Side-chain swaps in a minibinder against a Ruegeria ankyrin repeat protein

Target, an ankyrin repeat domain-containing protein from Ruegeria (possibly one domain of it): MSEDETQPRVKPDAPVSAKPPKFSELDVTGPAYYGDVAALDRRIADGIDINRTDEATGLSALHVAVGTNNLALTKTLVEEHGAEFFADRFGRWPSLIAIECEVSDELSDYIVSAEAQFLGLSDQD

Starting binder, 90 residues: MESKEKFMKNIKEFAEELSSNDKFSALLKELVESRYEYYKNLSIEELEAEIKKFEKRKEKYKKRGNKYVVVILELLIYMLKKFKEEKEKQ

Structure prediction before any mutation:
């Protein structure tokens, strides 16, 4: 008898682009998903960590902003709120989400450059 | 099809050739590991579509001089091509 459901997903980017997940009222990913900057700002003002991740997906507000093709929110998160770069539960850094989801050129350029800077990647040149 | 370990060793060795930065090389290896099951399950037609998509994006970033994303795309294209080669050798 086994009830193992470890079958891998077909497309790793599906959790970002799939139906809206249910987020707790205290997270920052729900506001990011809907582009609700006012709600996001209120939660940050209430002391919620901008890098807080959705437990099921490992997505941060930054992952979600990139995956929903939201350049303005992405810039706000990085430049004003100090969002950090890390992988979600599916191994996706924000730059990988941009590459695989084919977001706008401007967002893609921005996030790959910001991520490289965060990682200190300048010694290859 | 080759074992995962042998296949991935080849891909990770290529990742080491692409970057001498230890931190970035480790990131590239983690990236490759996360993509294995997804790319393994793609058809030849789907692999070809992904390769074409990533080649186009690589050319874009080459022209813009963004070495970071060019390296990532080179690695992913290499991995996709290796899966395609394996499926064609049936």
């Amino acid at each position: 008898m086994s009830e193992d459901e470890t079958q891998p997903r077909v497309k790793p980017d599906a959790p970002v682009s799939a139906k809206p997940p249910k987020f707790s009222e205290l997270d920052v990913t729900g506001p990011a998903y809907y582009g609700d900057v006012a709600a996001l700002d209120r939660r940050i003002a209430d002391g919620i960590d901008i890098n807080r991740t959705d437990e099921a997906t490992g997505l941060s507000a930054l992952h979600v902003a990139v995956g929903t093709n939201n350049l303005a929110l992405t810039k706000t998160l990085v430049e004003e709120h100090g969002a950090e770069f890390f992988a979600d539960r599916f191994g996706r850094w924000p730059s990988l989400i941009a590459i695989e989801c084919e977001v706008s050129d401007e967002l893609s350029d921005y996030i790959v450059s910001a991520e490289a800077q965060f990682l200190g990647l300048s010694d290859q040149d | 099809m080759e074992s995962k370990e042998k296949f991935m060793k080849n891909i990770k060795e290529f990742a080491e050739e692409l970057s001498s930065n230890d931190k970035f090389s480790a990131l590239l290896k983690e990236l490759v590991e996360s993509r294995y099951e997804y790319y393994k399950n793609l058809s030849i037609e789907e692999l070809e579509a992904e390769i074409k998509k990533f080649e186009k994006r690589k050319e874009k970033y080459k022209k813009r001089g963004n070495k970071y994303v060019v390296v990532i795309l080179e690695l992913l294209i290499y991995m996709l091509k290796k899966f395609k080669e394996e499926k064609e050798k049936q």

The site is mostly helical. The target offers nonpolar side chains (W93, L96, I99, V112, L119, L121), many acidic ones (E100, E102, D105, D109, E115) and a loop running through F90, G91 and R92. The starting binder lays helix 2 against that loop and target L96, helix 3 along the acidic stretch, and helix 4 over target V112 and E115.

All structures and binding outcomes here are computed predictions, with no assay behind them. Each candidate is built from, and compared with, the working design, meaning the best one so far.

1. Flagging E50Q: probably far tighter than the starting design, by prediction. Neither side chain at this helix 3 position holds a steady target contact. Elsewhere, binder K53 gains a hydrogen bond to the target E100 backbone and binder K60 a salt bridge to target D109, while binder R64 loses its bridge to target D105. Removing a negative charge plausibly suits this acidic surface. The swap is kept.

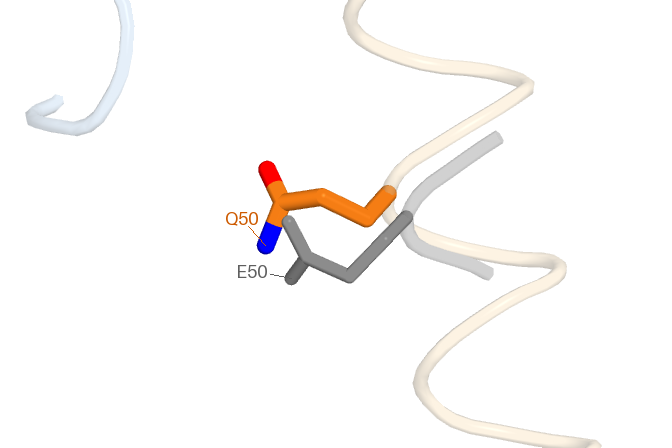
E50Q, with the old side chain gray and the new one orange; target residues, otherwise blue, are too distant to draw. Dashes in these pictures mark polar contacts in a single prediction; a bond that most other predictions lack is treated as absent in the text.

2. Basically, Y38F with E85A pushes predicted binding upward. Without its hydroxyl, residue 38 in helix 2 shifts from target K11 and P12 to D13. Position 85 in helix 4 has no lasting contact either way, though shedding another acid may help. Neither swap can be credited alone, and both are kept.

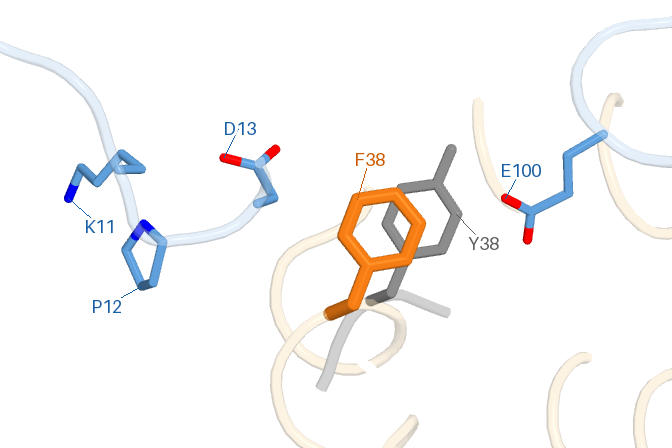
Y38F with target K11, P12, D13 and E100.

3. Following F24L and R64M, modelled affinity increases over the working design. Residue 24 in helix 2 stays against target L121, while residue 64 in helix 3 trades its salt bridge with target D109 for packing. Binder K23 and N66 gain contacts with target L119 and V112, respectively, which may outweigh the lost bridge. Both swaps carry forward.

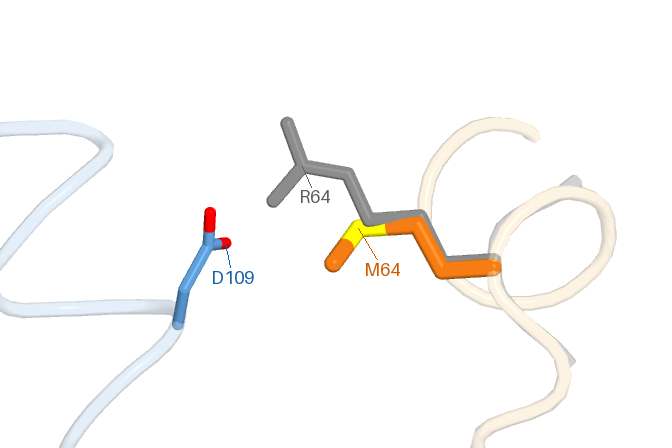
R64M beside target D109.

4. For binding to the target, K53F is predicted to be strongly detrimental. In helix 3, K53 hydrogen-bonds to the target E100 backbone and forms a salt bridge with target E102. Phenylalanine rests against target R9, I99 and E102 but can make neither polar link, a likely cost here. The swap is dropped.

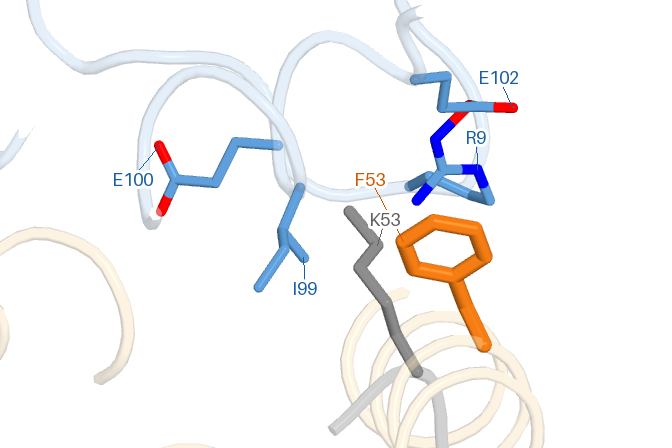
K53F with target R9, I99, E100 and E102.

5. Flagging K53F with L73I: expected to be far looser than the working design. The ring lies against target E100 and E102, again without lysine's polar links, and residue 73 in helix 4 still meets target I99. Isoleucine offers no evident rescue, and neither swap is kept.

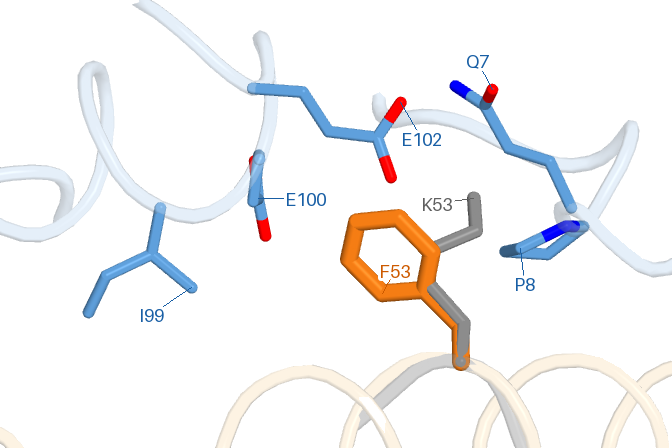
K53F near target I99, E100 and E102, with the old binder overlaid on the new pose.

6. Basically, L31H with V69A leaves predicted binding where it is. In helix 2, L31 only grazes target G91 and L96, whereas histidine sits against target W93 and L96, and binder E30 gains a hydrogen bond to that tryptophan. The smaller A69 in helix 4 still reaches target V112. Binder R35 loses some loop packing, perhaps offsetting the gains. The working design stands.

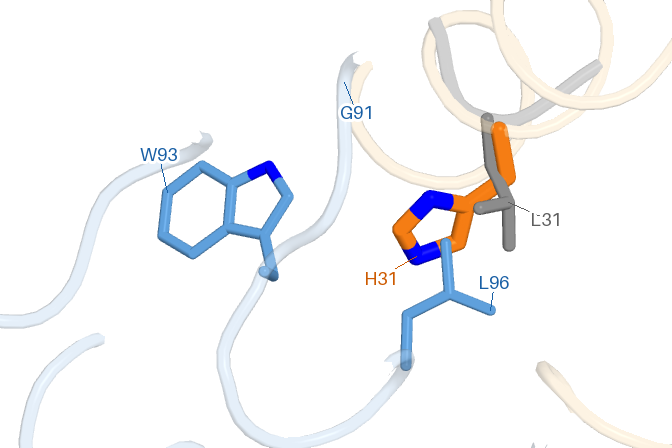
L31H near target G91, W93 and L96, with the old binder overlaid on the new pose.

7. Following L31H and K53F, computed affinity is maintained. Binder F53 leaves target E100 and E102 for R9, while binder H31 and E30 again engage target W93, and binder R35 gains a salt bridge to target D13. Since K53F alone fares so poorly, histidine appears to compensate, possibly through these added contacts. The pair is not adopted.

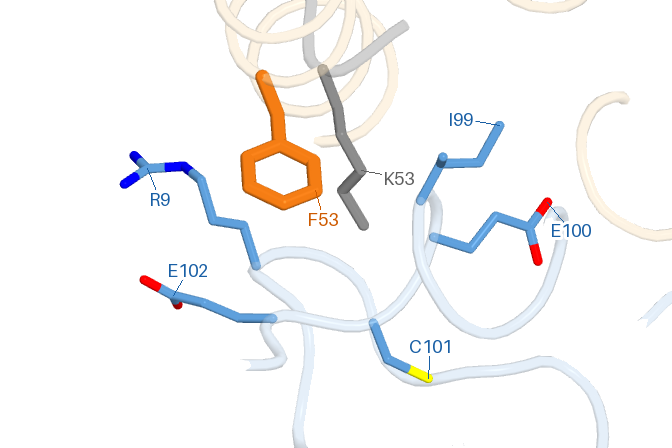
K53F with target R9 and I99 through E102.

8. For binding, S34G with Y68F is predicted to be detrimental. Residue 34 in helix 2 only brushes target F90 and G91, before and after. In helix 4, removing the Y68 hydroxyl costs a hydrogen bond to target E115, and contact with target A116 also goes. That may explain the decline, although glycine could also destabilize its helix. Both are dropped.

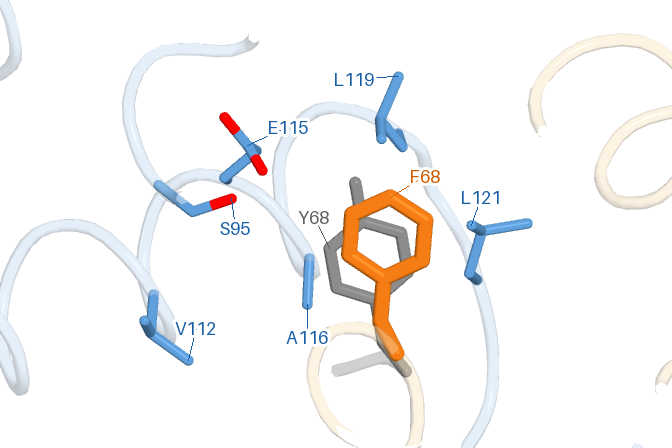
Y68F with target V112, E115, A116, L119 and L121.

9. Flagging S34N with Y39F: probably looser than the working design, as modelled. Both sit in helix 2. Asparagine settles against target G91, which serine only skims, while residue 39 loses a marginal contact with target E100. These small changes do not clearly explain the result. Neither swap stays.

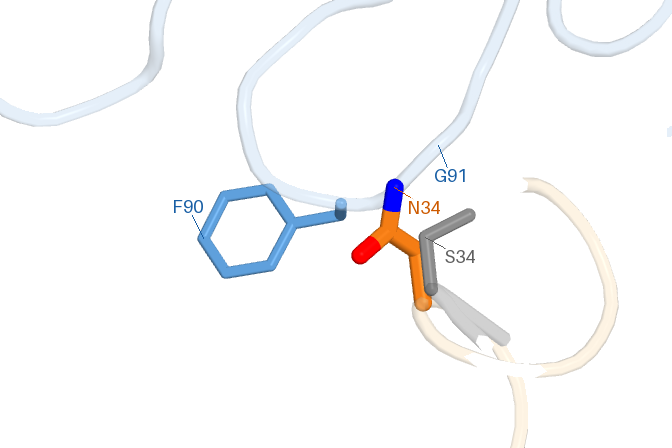
S34N beside target F90 and G91.

10. Basically, M64N with L73W pushes predicted binding sharply downward. Residue 64 gives up its packing against target D109, and binder N66 comes away from target V112. Tryptophan at 73 still meets target I99. Lost packing or the bulky ring could be responsible, and the pair is discarded.

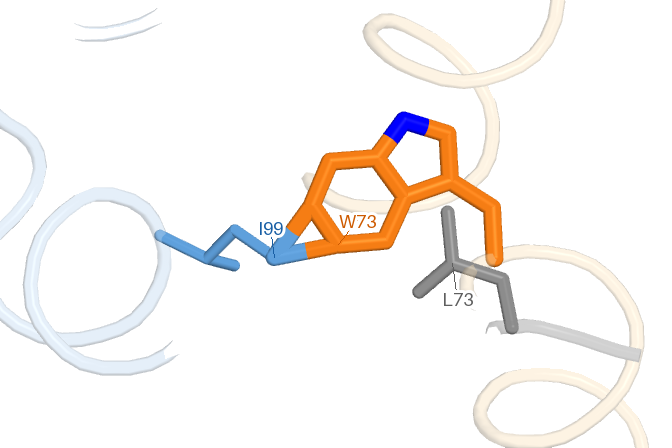
L73W beside target I99.

11. Following R57K, expected affinity holds level with the working design. Like arginine, lysine at this helix 3 position lies against target I99 and forms a salt bridge with target D105. Both supply a long carbon chain with a positive tip, which probably makes them interchangeable. R57 stays.

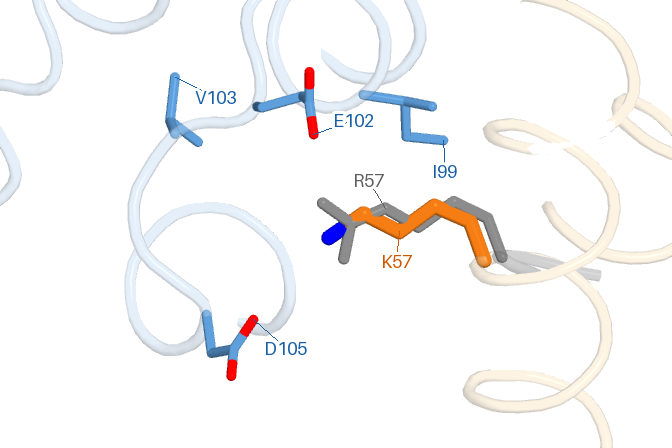
R57K with target I99, E102, V103 and D105.

12. For binding, R35Q with N66Q is computed to be neutral. In helix 2, R35 hydrogen-bonds to the target F90 backbone, lies along target G91 and R92, and pairs with target E100. Glutamine retains only the hydrogen bond, but also avoids placing a positive charge beside target R92. Binder loop residue 66 remains on target V112. The working design is unchanged.

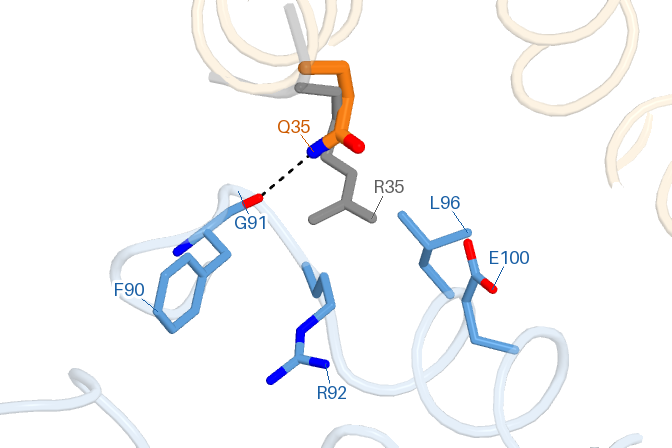
R35Q with target F90, G91, R92, L96 and E100.

13. Flagging R35Q alone: predicted to be looser than the working design. Glutamine again holds the target F90 backbone while giving up the loop packing and the salt bridge to target E100. This suggests that N66Q offsets a real cost in candidate 12, though its contacts do not show how. The swap is dropped.

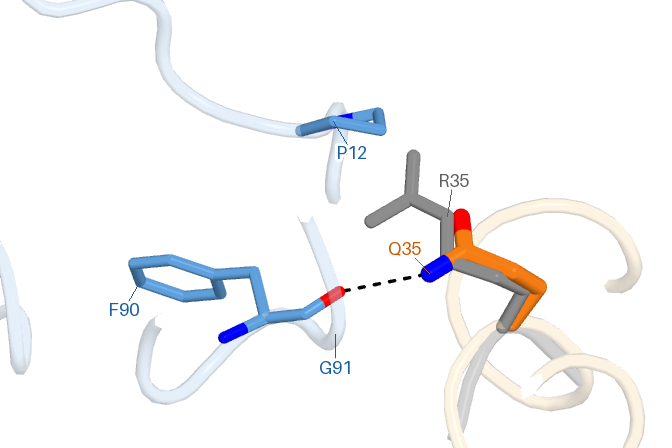
R35Q near target P12, F90 and G91, with the old binder overlaid on the new pose.

14. Basically, L31A drives modelled binding far downward. Leucine's light contacts with target G91 and L96 vanish, which seems too little to explain the drop. Binder R35 loses loop packing too, but it does so in candidate 6 without a net penalty. Bulk at 31, which histidine preserves, may help seat helix 2. L31 stays.

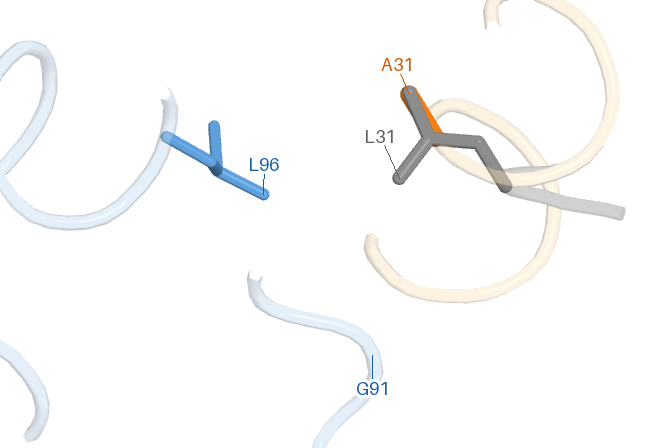
L31A beside target G91 and L96.

15. Following R35I and L73I, predicted affinity decreases steeply. Binder I35 touches target G91 but cannot make arginine's polar links to target F90 and E100. Binder I73 remains on target I99. The binder also docks differently, so the loss is hard to assign to any one contact. Both swaps are dropped.

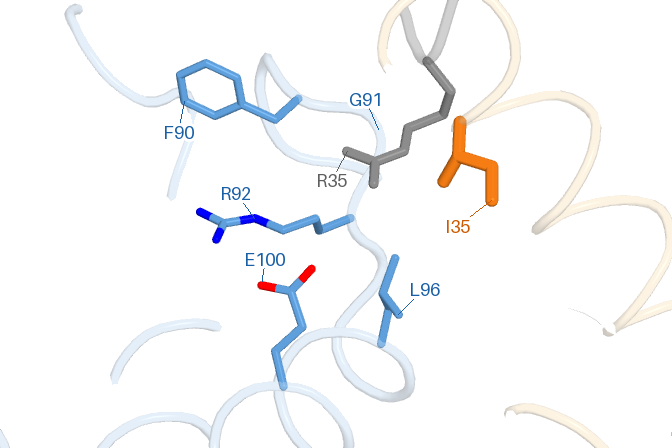
R35I with target F90, G91, R92, L96 and E100.

16. For binding, R35A with K67N is expected to be strongly detrimental. Alanine reduces arginine's network to a faint touch on target F90, and N67 in helix 4 only skims target D123, where lysine has no steady contact. Binder K53 also loses its salt bridge to target E102. Shortening residue 35 is a plausible cause, though it is not isolated. Neither swap is kept.

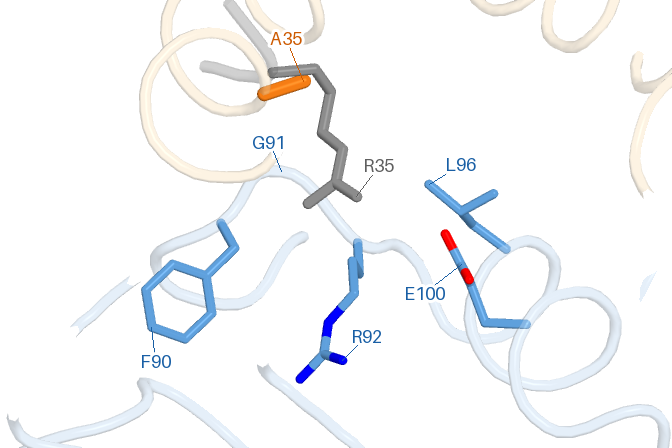
R35A with target F90, G91, R92, L96 and E100.

17. Flagging R57N with L73F: probably indistinguishable from the working design in predicted binding. Both positions keep their contact with target I99, but residue 57 loses its salt bridge to target D105. Either that bridge is dispensable or the larger F73 makes up for it. The pair is not adopted.

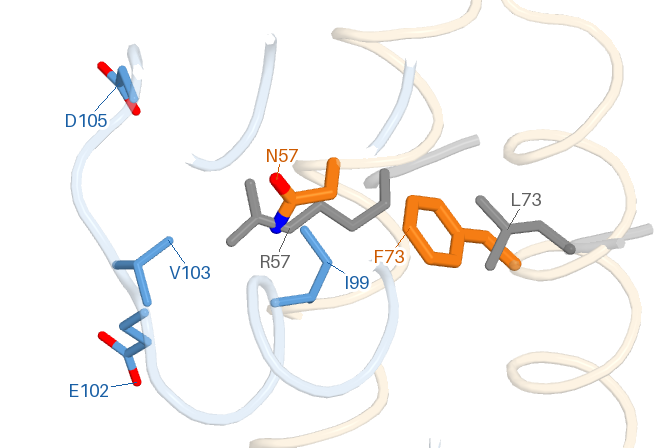
R57N and L73F with target I99, E102, V103 and D105.

18. Basically, R35H with K60R moves computed binding neither up nor down. Histidine retains only the contact with target G91. In helix 3, R60 preserves lysine's salt bridges to target D105 and D109 and adds packing against the former, which may balance the losses at 35. The working design stands.

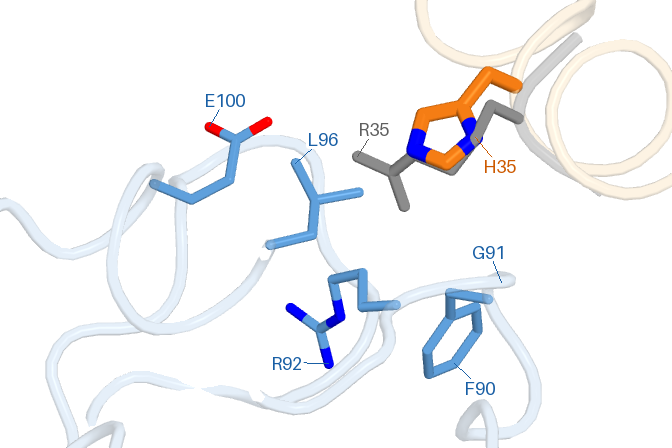
R35H with target F90, G91, R92, L96 and E100.

19. Following Y68F alone, modelled affinity falls far below that of the working design. The ring still meets target A116 and L121, but loses the hydrogen bond to target E115 and its packing there and on target L119. The hydroxyl probably both anchors and positions the ring. The swap is dropped.

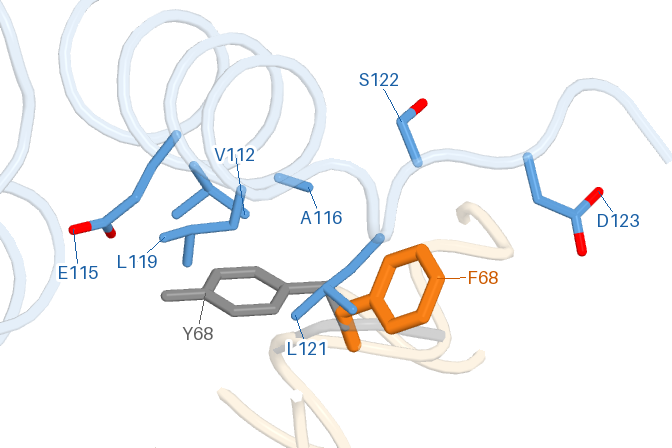
Y68F with target V112, E115, A116, L119 and L121.

The best design overall is candidate 3, which carries F24L, Y38F, E50Q, R64M and E85A. It is predicted to bind far better than the start, and its interface is modelled with confidence.

Final sequence: MESKEKFMKNIKEFAEELSSNDKLSALLKELVESRYEFYKNLSIEELEAQIKKFEKRKEKYKKMGNKYVVVILELLIYMLKKFKAEKEKQ

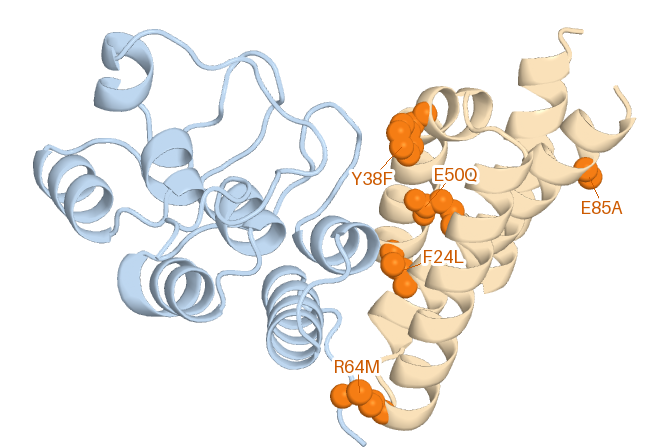
The final complex, with the target pale blue, the binder pale orange and the swapped side chains as orange spheres.

The predictions favor a binder that meets this acidic target with positive side chains and fewer acids of its own. The clearest gain comes from neutral glutamine at 50, outside direct contact. Binder K53, R57 and K60 pair with target E102, D105 and D109, and lysine serves equally at 57. Two polar anchors flank them: tyrosine at 68, bonding to target E115, and arginine at 35, linking the target F90 backbone and E100. Binder Y61, never varied, hydrogen-bonds to target S108 and D109.

The favored packing comes from binder L24 on target L121, binder M64 on target D109, binder F54 and L73 around target I99, and binder N66 and V69 on target V112. Position 31 appears to need bulk, as leucine or, in the pairs tried, histidine. The predictions argue against alanine at 31, phenylalanine at 53 or 68, shorter replacements for R35, and M64N combined with L73W. A second swap can sometimes offset a loss at 35 or 53, but no such pair improves on keeping the charged residue.